# Substitutions in a nanobody against a DUF2922 domain-containing protein

The target is a DUF2922 domain-containing protein from Bacillaceae.

Target sequence: MKTLELHFVTSAGKTARLTVEQPQEPVNPEEVKEAMQSIIDAGVFIDSEGNTYEEIKAARLVERTVTEYSLN

Starting nanobody, numbered sequentially along the chain: DVQLVESGGGLVQAGGSLRLSCAASGFTSSGYLEYWGRQAPGKGREWVSFIMVIGGYLAYASSVKGRFTISRDNAKNTLYLQMNNLKPEDTALYYCAKEDGSYSRGAPHSWGQGTQVTVSS

The predicted pose of the binder on its target:
């Protein structure tokens, strides 16, 4: 399963991250950029410390895999 | 501006479920972002969930992930929030917002009257 991580710079100058589950592929960077700008413009999205999102930093498509080993 | 009407709130016991609806009236162009926010007594507004209309990307605040599901009915231009396993801390006035296709950056969002959700223990 893949996730799309949206990275922003907050009003405190730190990186904040929003995670989108099950992104439609292929990921269109221009659509992602426009959506991230809309999040900034909405002004109600804040991190856990109350800082607003101010700038787009990056977007990442992340895939995690897990291999489980029996240790009994 | 699109006129938004929230409905589906109510009083429910902890562990219960509610489905909120946000109906839009009038003809509108699609924007980039539609979302649910909430405001609990004595607290500021917080976002709950959003959908990026272009691309269909969904996200949830960590406090509701795995319990709430956002969806849209494109034919009815209606946004939904399915809330399961409700907790007393979910008690709040829930409102929706849609960013229209205008280029008025920084224009204030209209928070309608909202729909009250109250979760008792």
């Amino acid at each position: 399963m893949k996730t799309l991580e949206l990275h922003f710079v907050t009003s405190a100058g730190k990186t904040a991250r929003l995670t989108v589950e099950q992104p439609q592929e292929p990921v269109n960077p221009e659509e992602v950029k426009e959506a991230m700008q809309s999040i900034i413009d909405a002004g109600v999205f804040i991190d856990s410390e109350g800082n607003t999102y101010e700038e787009i930093k990056a977007a990442r498509l992340v895939e995690r895999t897990v291999t489980e080993y029996s240790l009994n | 501006d699109v006129q938004l009407v929230e409905s589906g709130g109510g009083l429910v016991q902890a562990g219960g479920s509610l489905r909120l609806s946000c109906a839009a009236s009038g003809f509108t162009s699609s924007g980039y972002l539609e979302y649910w926010g909430r405001q609990a007594p004595g607290k500021g507004r917080e976002w709950v969930s959003f959908i990026m209309v272009i691309g269909g990307y969904l996200a949830y605040a960590s406090s509701v992930k795995g319990r709430f599901t956002i969806s849209r009915d494109n034919a009815k231009n209606t946004l939904y929030l399915q809330m399961n396993n409700l907790k007393p801390e979910d008690t709040a006035l829930y409102y929706c917002a849609k960013e229209d296709g205008s280029y008025s950056r920084g224009a204030p969002h209209s928070w309608g009257q909202g729909t009250q959700v109250t979760v008792s223990s």

Every structure and binding outcome here comes from computation, and none has been measured.

1. Q: Rate M52Y: helps, hurts, or neutral? A: It is predicted to help. In the binder's CDR2, M52 rests against target A35, whereas tyrosine also reaches E34 and S38 on the same helix. Binder W47 gains a hydrogen bond to the backbone of target I46, and binder Y57 gains one to target E31. The broad ring probably covers the helix better than methionine does. This variant becomes the incumbent.

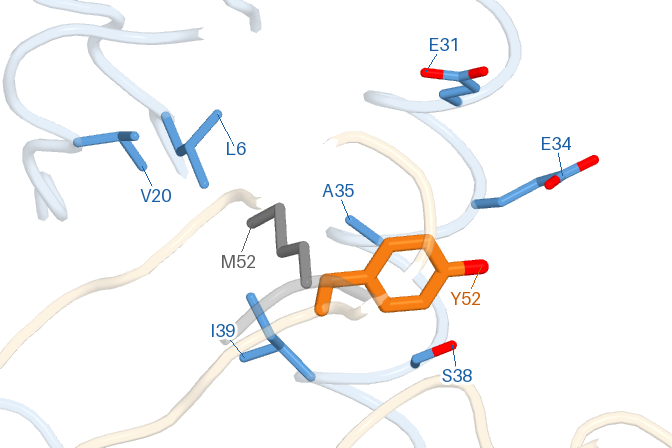
M52Y beside target E34, A35 and S38, with the old side chain gray, the new one orange and target residues blue. Each close-up shows one of several predicted models, with close polar atoms joined by dashes; some don't hold up in repeat predictions, and the text doesn't count them.

2. Q: True or false: Y57W + L58I + S104D + A107G would outperform the incumbent in binding the target. A: False, it is predicted to underperform. In CDR2, W57 adds target P23 and A35 but gives up tyrosine's hydrogen bond to E31, while binder Y52 loses target E34 and S38. The other substituted positions make little or no contact. No substitution can be blamed alone, and the incumbent stays.

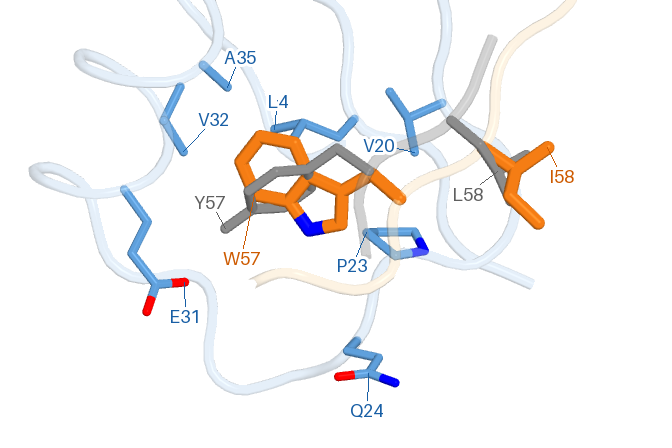
Y57W + L58I with target L4, V20, P23, E31 and A35.

3. Q: How would Y52F + Y57I change the binder's engagement with the target? A: It weakens predicted engagement. F52, lacking the hydroxyl, no longer reaches target S38. The smaller I57 keeps target V20 and V32 but loses L4 and E31, and binder W47 lets go of target I46. Thinner coverage by CDR2 is a plausible cause, and neither substitution is kept.

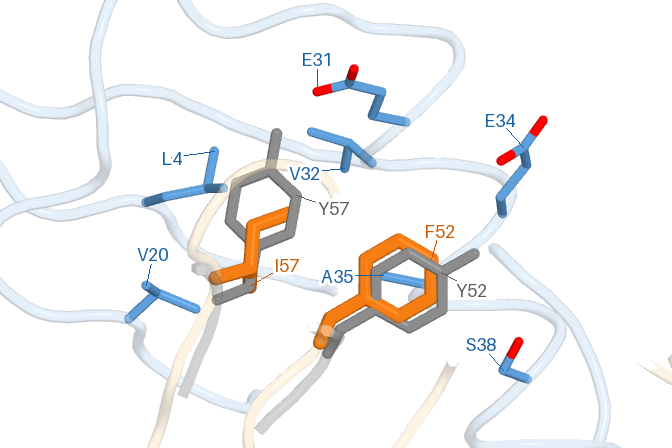
Y52F + Y57I with target L4, V20, E31, V32 and S38.

4. Q: Hypothetically, would Y57K make this binder worse at binding the target or better? A: Far worse, by prediction. Y57 lies against target L4, V20 and V32 and hydrogen-bonds to E31. With lysine, the binder cannot be placed reliably. A charged tip probably suits this largely hydrophobic patch poorly, even with a glutamate nearby. Y57 stays.

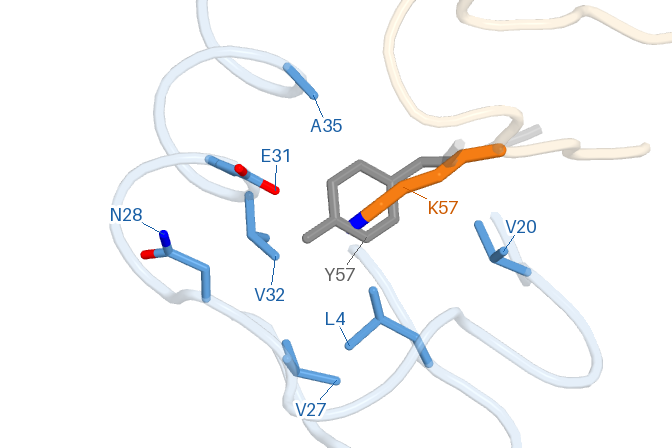
Y57K with target L4, V20, E31 and V32.

5. Q: What is the net effect on binding when the incumbent acquires L33Y + E99A? A: A large predicted loss. In the incumbent, L33 of CDR1 meets target S38 and F45, and E99 of CDR3 meets target A42. The variant has no dependable bound structure. Tyrosine may crowd the leucine's site, or alanine may leave a gap, but the effects cannot be separated. Both are discarded.

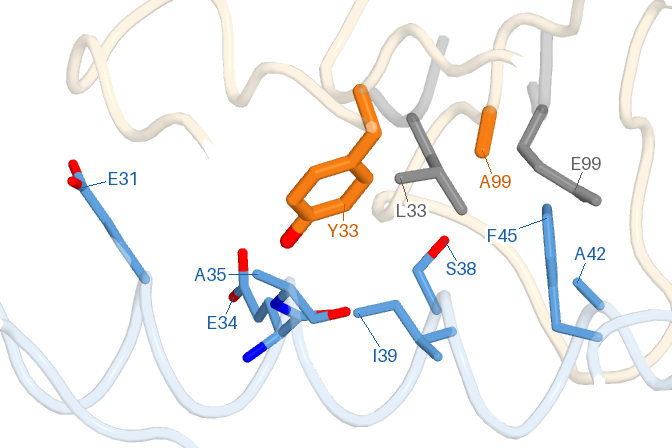
L33Y + E99A with target S38, A42 and F45.

6. Q: Does Y57L + H109L improve complementarity at the interface? A: No, predicted binding is about unchanged. L57 only grazes target L4, V20, V32 and A35, and position 109 in CDR3 has no lasting contact before or after. Set beside the lysine result, this suggests that hydrophobic character at 57 matters more than the hydrogen bond to target E31. The incumbent stays.

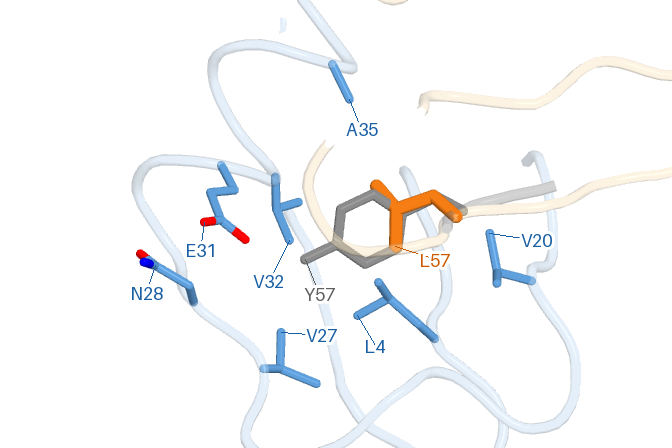
Y57L with target L4, V20, V32 and A35.

7. Q: Rate A59S: helps, hurts, or neutral? A: Neutral, as modelled. A59 in CDR2 just brushes target T19, and serine forms a hydrogen bond to that residue's backbone. Meanwhile, binder W47 loses its packing against target I46. A new hydrogen bond may bring little when it merely replaces bonds to water. A59 is retained.

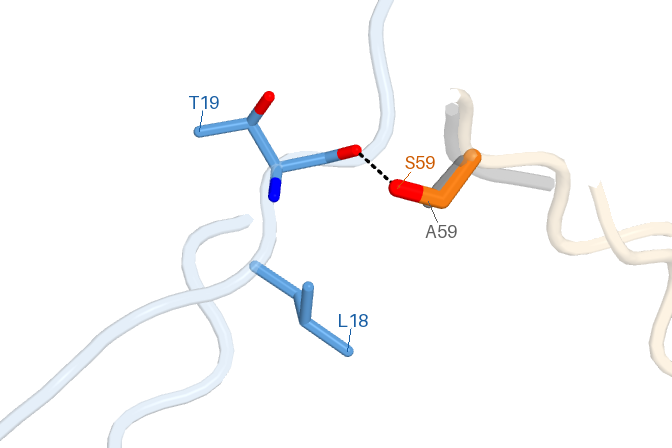
A59S with target L18 and T19.

8. Q: True or false: F50S + Y52R + Y57N + L58V would outperform the incumbent in binding the target. A: False, it is expected to fall far short. F50 normally covers target L18, I39 and F45, Y52 lies along the target helix, and Y57 covers the patch around target V20. Binder L58 is peripheral. No convincing complex emerges, probably because polar side chains replace so much of CDR2's aromatic surface. Nothing carries forward.

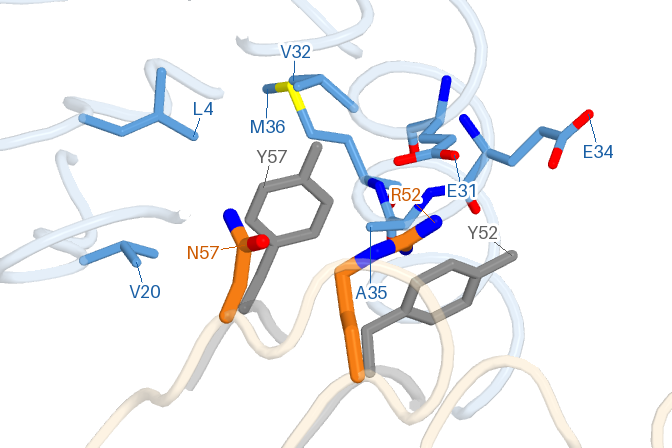
Y52R + Y57N, overlaid on the earlier design's pose, with target V20, E31, E34 and A35.

9. Q: How would F50T change the binder's engagement with the target? A: It greatly weakens predicted engagement. This substitution alone leaves the binder without a reliable placement. Threonine is short and partly polar, so it presumably cannot fill the hydrophobic site that phenylalanine occupies among target L18, I39 and F45. F50 stays.

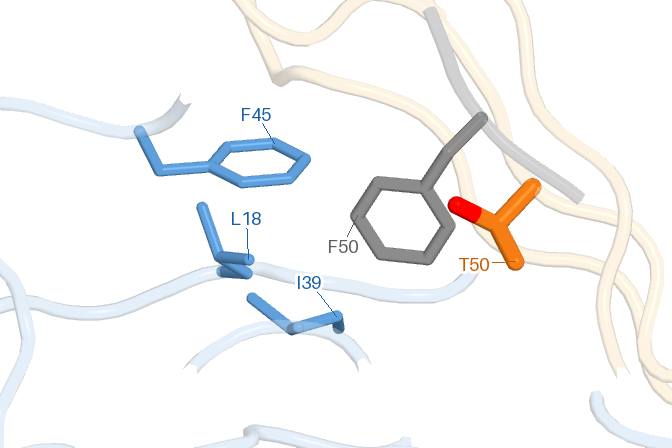
F50T with target L18, I39 and F45.

10. Q: Hypothetically, would G55Y + S104Y make this binder worse at binding the target or better? A: Worse, as computed. G55 in CDR2 skims target Q24 and E31, while Y55 lies against E31 and E34 and hydrogen-bonds to E34. Y104 in CDR3 finds no regular partner. However, binder L33 loses target S38, and binder W47 loses target I46. The added bulk may shift the binder, trading established contacts for new ones. The incumbent stays.

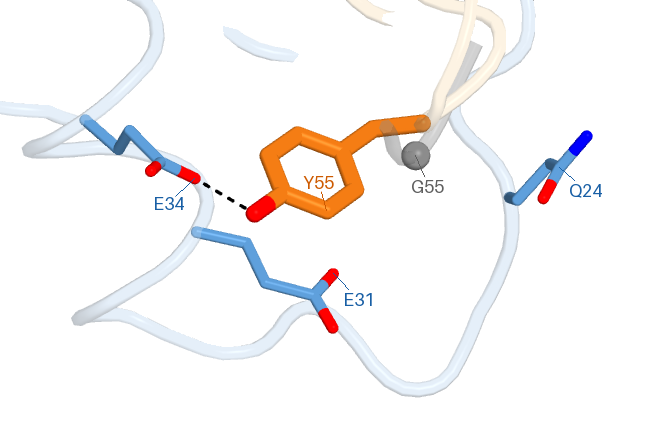
G55Y with target Q24, E31 and E34.

11. Q: What is the net effect on binding when the incumbent acquires G55R + E99D? A: A large computed loss. Arginine adds bulk where glycine sits close to target Q24 and E31, and aspartate shortens the side chain that meets target A42. The resulting complex is too uncertain for contacts to explain the loss. Neither substitution is kept.

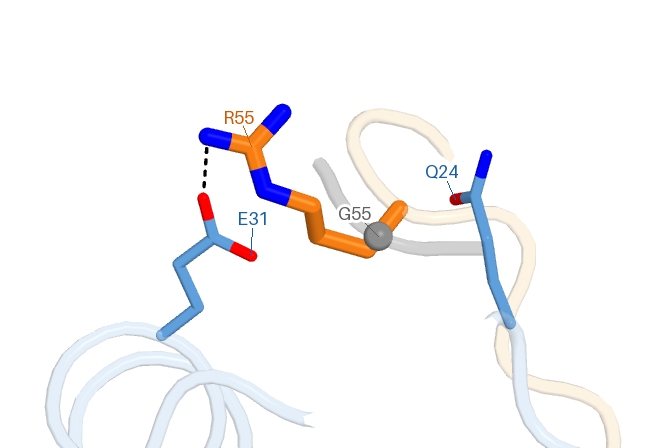
G55R with target Q24 and E31.

12. Q: Does Y35M improve complementarity at the interface? A: No, predicted binding worsens. Methionine at this CDR1 position still touches target V44 and F45. Elsewhere, binder E99 and W111 gain contacts with target S38 and V44 respectively, but binder W47 loses target I46 and binder Y52 loses target S38. The rigid tyrosine ring may help seat the surrounding interface. Y35 stays.

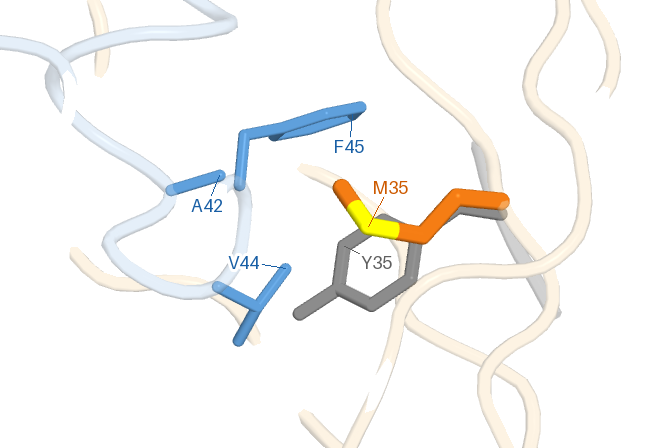
Y35M with target A42, V44 and F45.

13. Q: Rate L33G + Y35R + F50R + Y57F: helps, hurts, or neutral? A: It is predicted to hurt badly. Binder L33, Y35 and F50 all converge on target F45. Glycine removes a side chain from this cluster and the arginines bring charge into it, while F57 drops the hydroxyl that bonds to target E31. No trustworthy arrangement results, most likely because the cluster is disrupted. The incumbent stays.

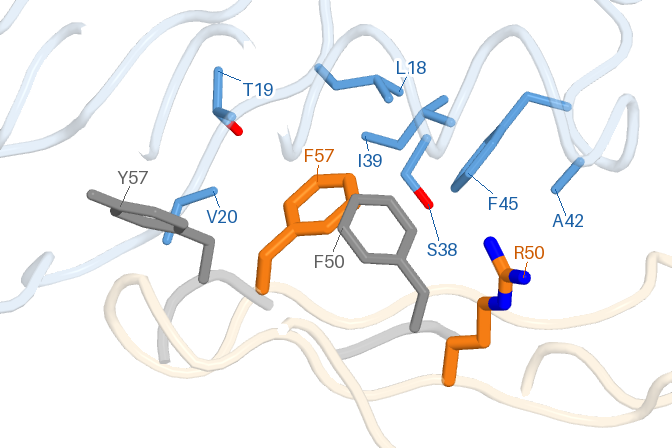
F50R + Y57F with target L18, V20, I39 and F45.

14. Q: True or false: Y35L + Y52P + Y57W + L58F would outperform the incumbent in binding the target. A: False, its predicted binding is far poorer. The binder loses the rings that cover target V44 and F45 and the helix around A35, while positions 57 and 58 grow bulkier. Proline may also distort CDR2. With no credible bound structure, the cause remains open, and the variant is dropped.

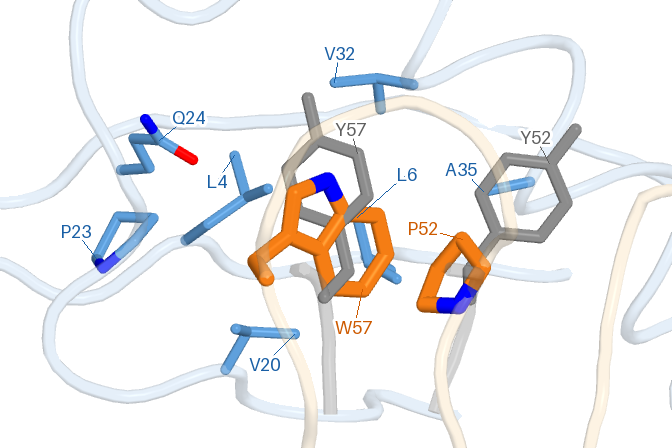
Y52P + Y57W with target L4, V20, V32 and A35.

15. Q: How would Y32I + G55A + E99R + G101R change the binder's engagement with the target? A: It strengthens predicted engagement. In CDR3, R99 keeps target A42 and adds D41, hydrogen-bonding to its backbone. R101 forms a salt bridge with target E34, where glycine has no partner. A55 settles against target E31, which binder I54 and Y57 release, and position 32 remains without steady contact. Positive charge plausibly suits this acidic helix, though no substitution is tested alone. This variant becomes the incumbent.

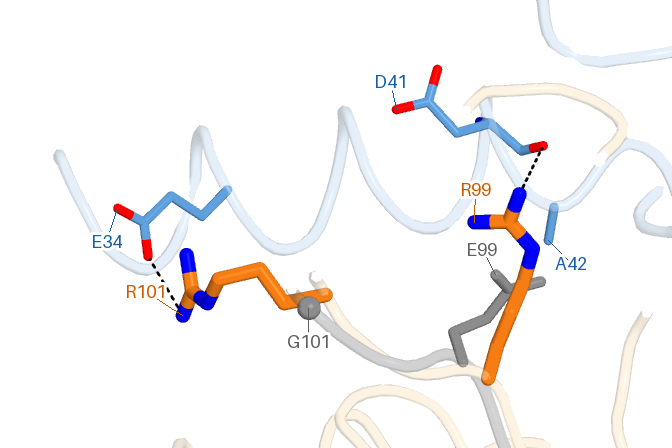
E99R + G101R with target E34, D41 and A42.

16. Q: Hypothetically, would L33A + Y57W + G106P + P108G make this binder worse at binding the target or better? A: Worse, according to the prediction. A33 loses target F45 and scarcely reaches S38. Proline, which has no backbone NH, loses the backbone hydrogen bond between binder G106 and target D41. Position 108 stays out of contact. W57 adds target V27 and E31, but binder F50 loses target L18. The losses apparently outweigh the wider coverage, and the incumbent stays.

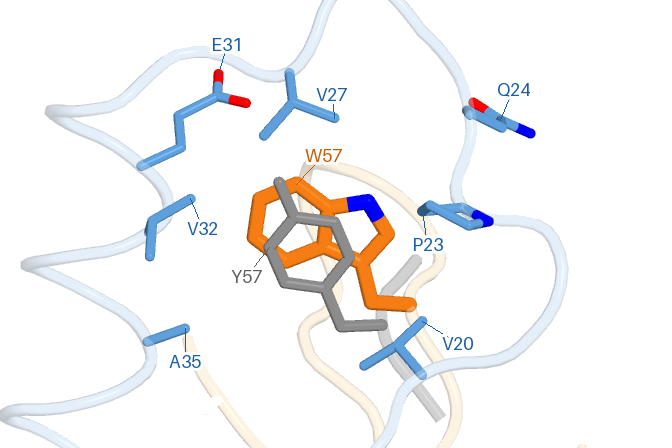
Y57W with target V20, P23, V27, E31 and V32.

17. Q: What is the net effect on binding when the incumbent acquires G31S + I54P? A: A predicted net gain. Binder position 31 in CDR1 has no persistent contact either way, and P54 in CDR2, like isoleucine, only brushes the target helix. Their neighbors change more: I32 now meets target E34, and Y52 trades target S38 for E31 and a hydrogen bond to E34. The benefit may be indirect, through loop shape. Both substitutions are kept.

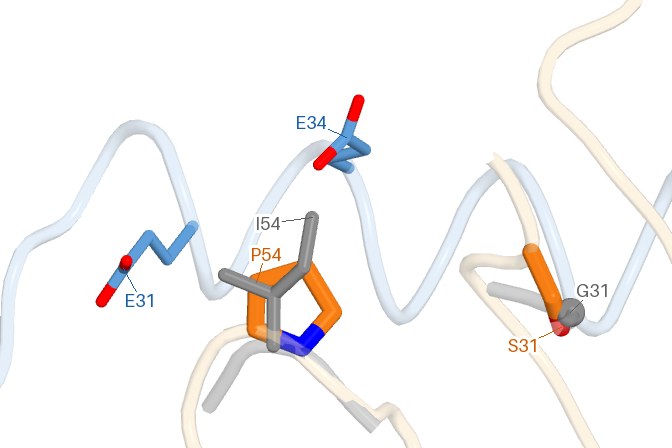
G31S + I54P with target E31 and E34.

The best design overall carries G31S + Y32I + M52Y + I54P + G55A + E99R + G101R and is predicted to bind far better than the starting nanobody.

Final sequence: DVQLVESGGGLVQAGGSLRLSCAASGFTSSSILEYWGRQAPGKGREWVSFIYVPAGYLAYASSVKGRFTISRDNAKNTLYLQMNNLKPEDTALYYCAKRDRSYSRGAPHSWGQGTQVTVSS

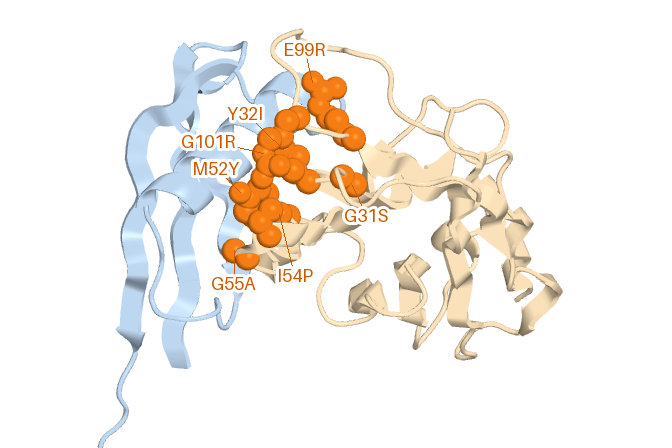
The final complex, with the target pale blue, the binder pale orange and side chains that differ from the start as orange spheres.

Against this target, the predictions favor a hydrophobic, largely aromatic core. Binder L33, Y35, W47 and F50 surround target F45 and between them cover L18, I39 and V44. Single substitutions support phenylalanine at 50 and tyrosine at 35, as well as tyrosine at 52 against the target helix. Binder position 57 suits tyrosine against target L4, V20, P23 and V32, although leucine appears tolerated.

Around that core, the favored design sets positive charge against acidic target residues: R99 beside D41, R101 with E34 and the original R105 with E54, while framework K65 pairs with target E21. It also has compact P54 and A55 in CDR2 and hydrogen bonds from binder W47 and G106 to the target backbone. These features are supported only in combination.

The predictions disfavor a small polar residue at binder position 50 and lysine at 57. Variants that replace L33, put a bulky residue at 55 or put tryptophan at 57 also fare poorly, though always alongside other substitutions. Extra contacts at the edge seem worthwhile only when the core stays in place.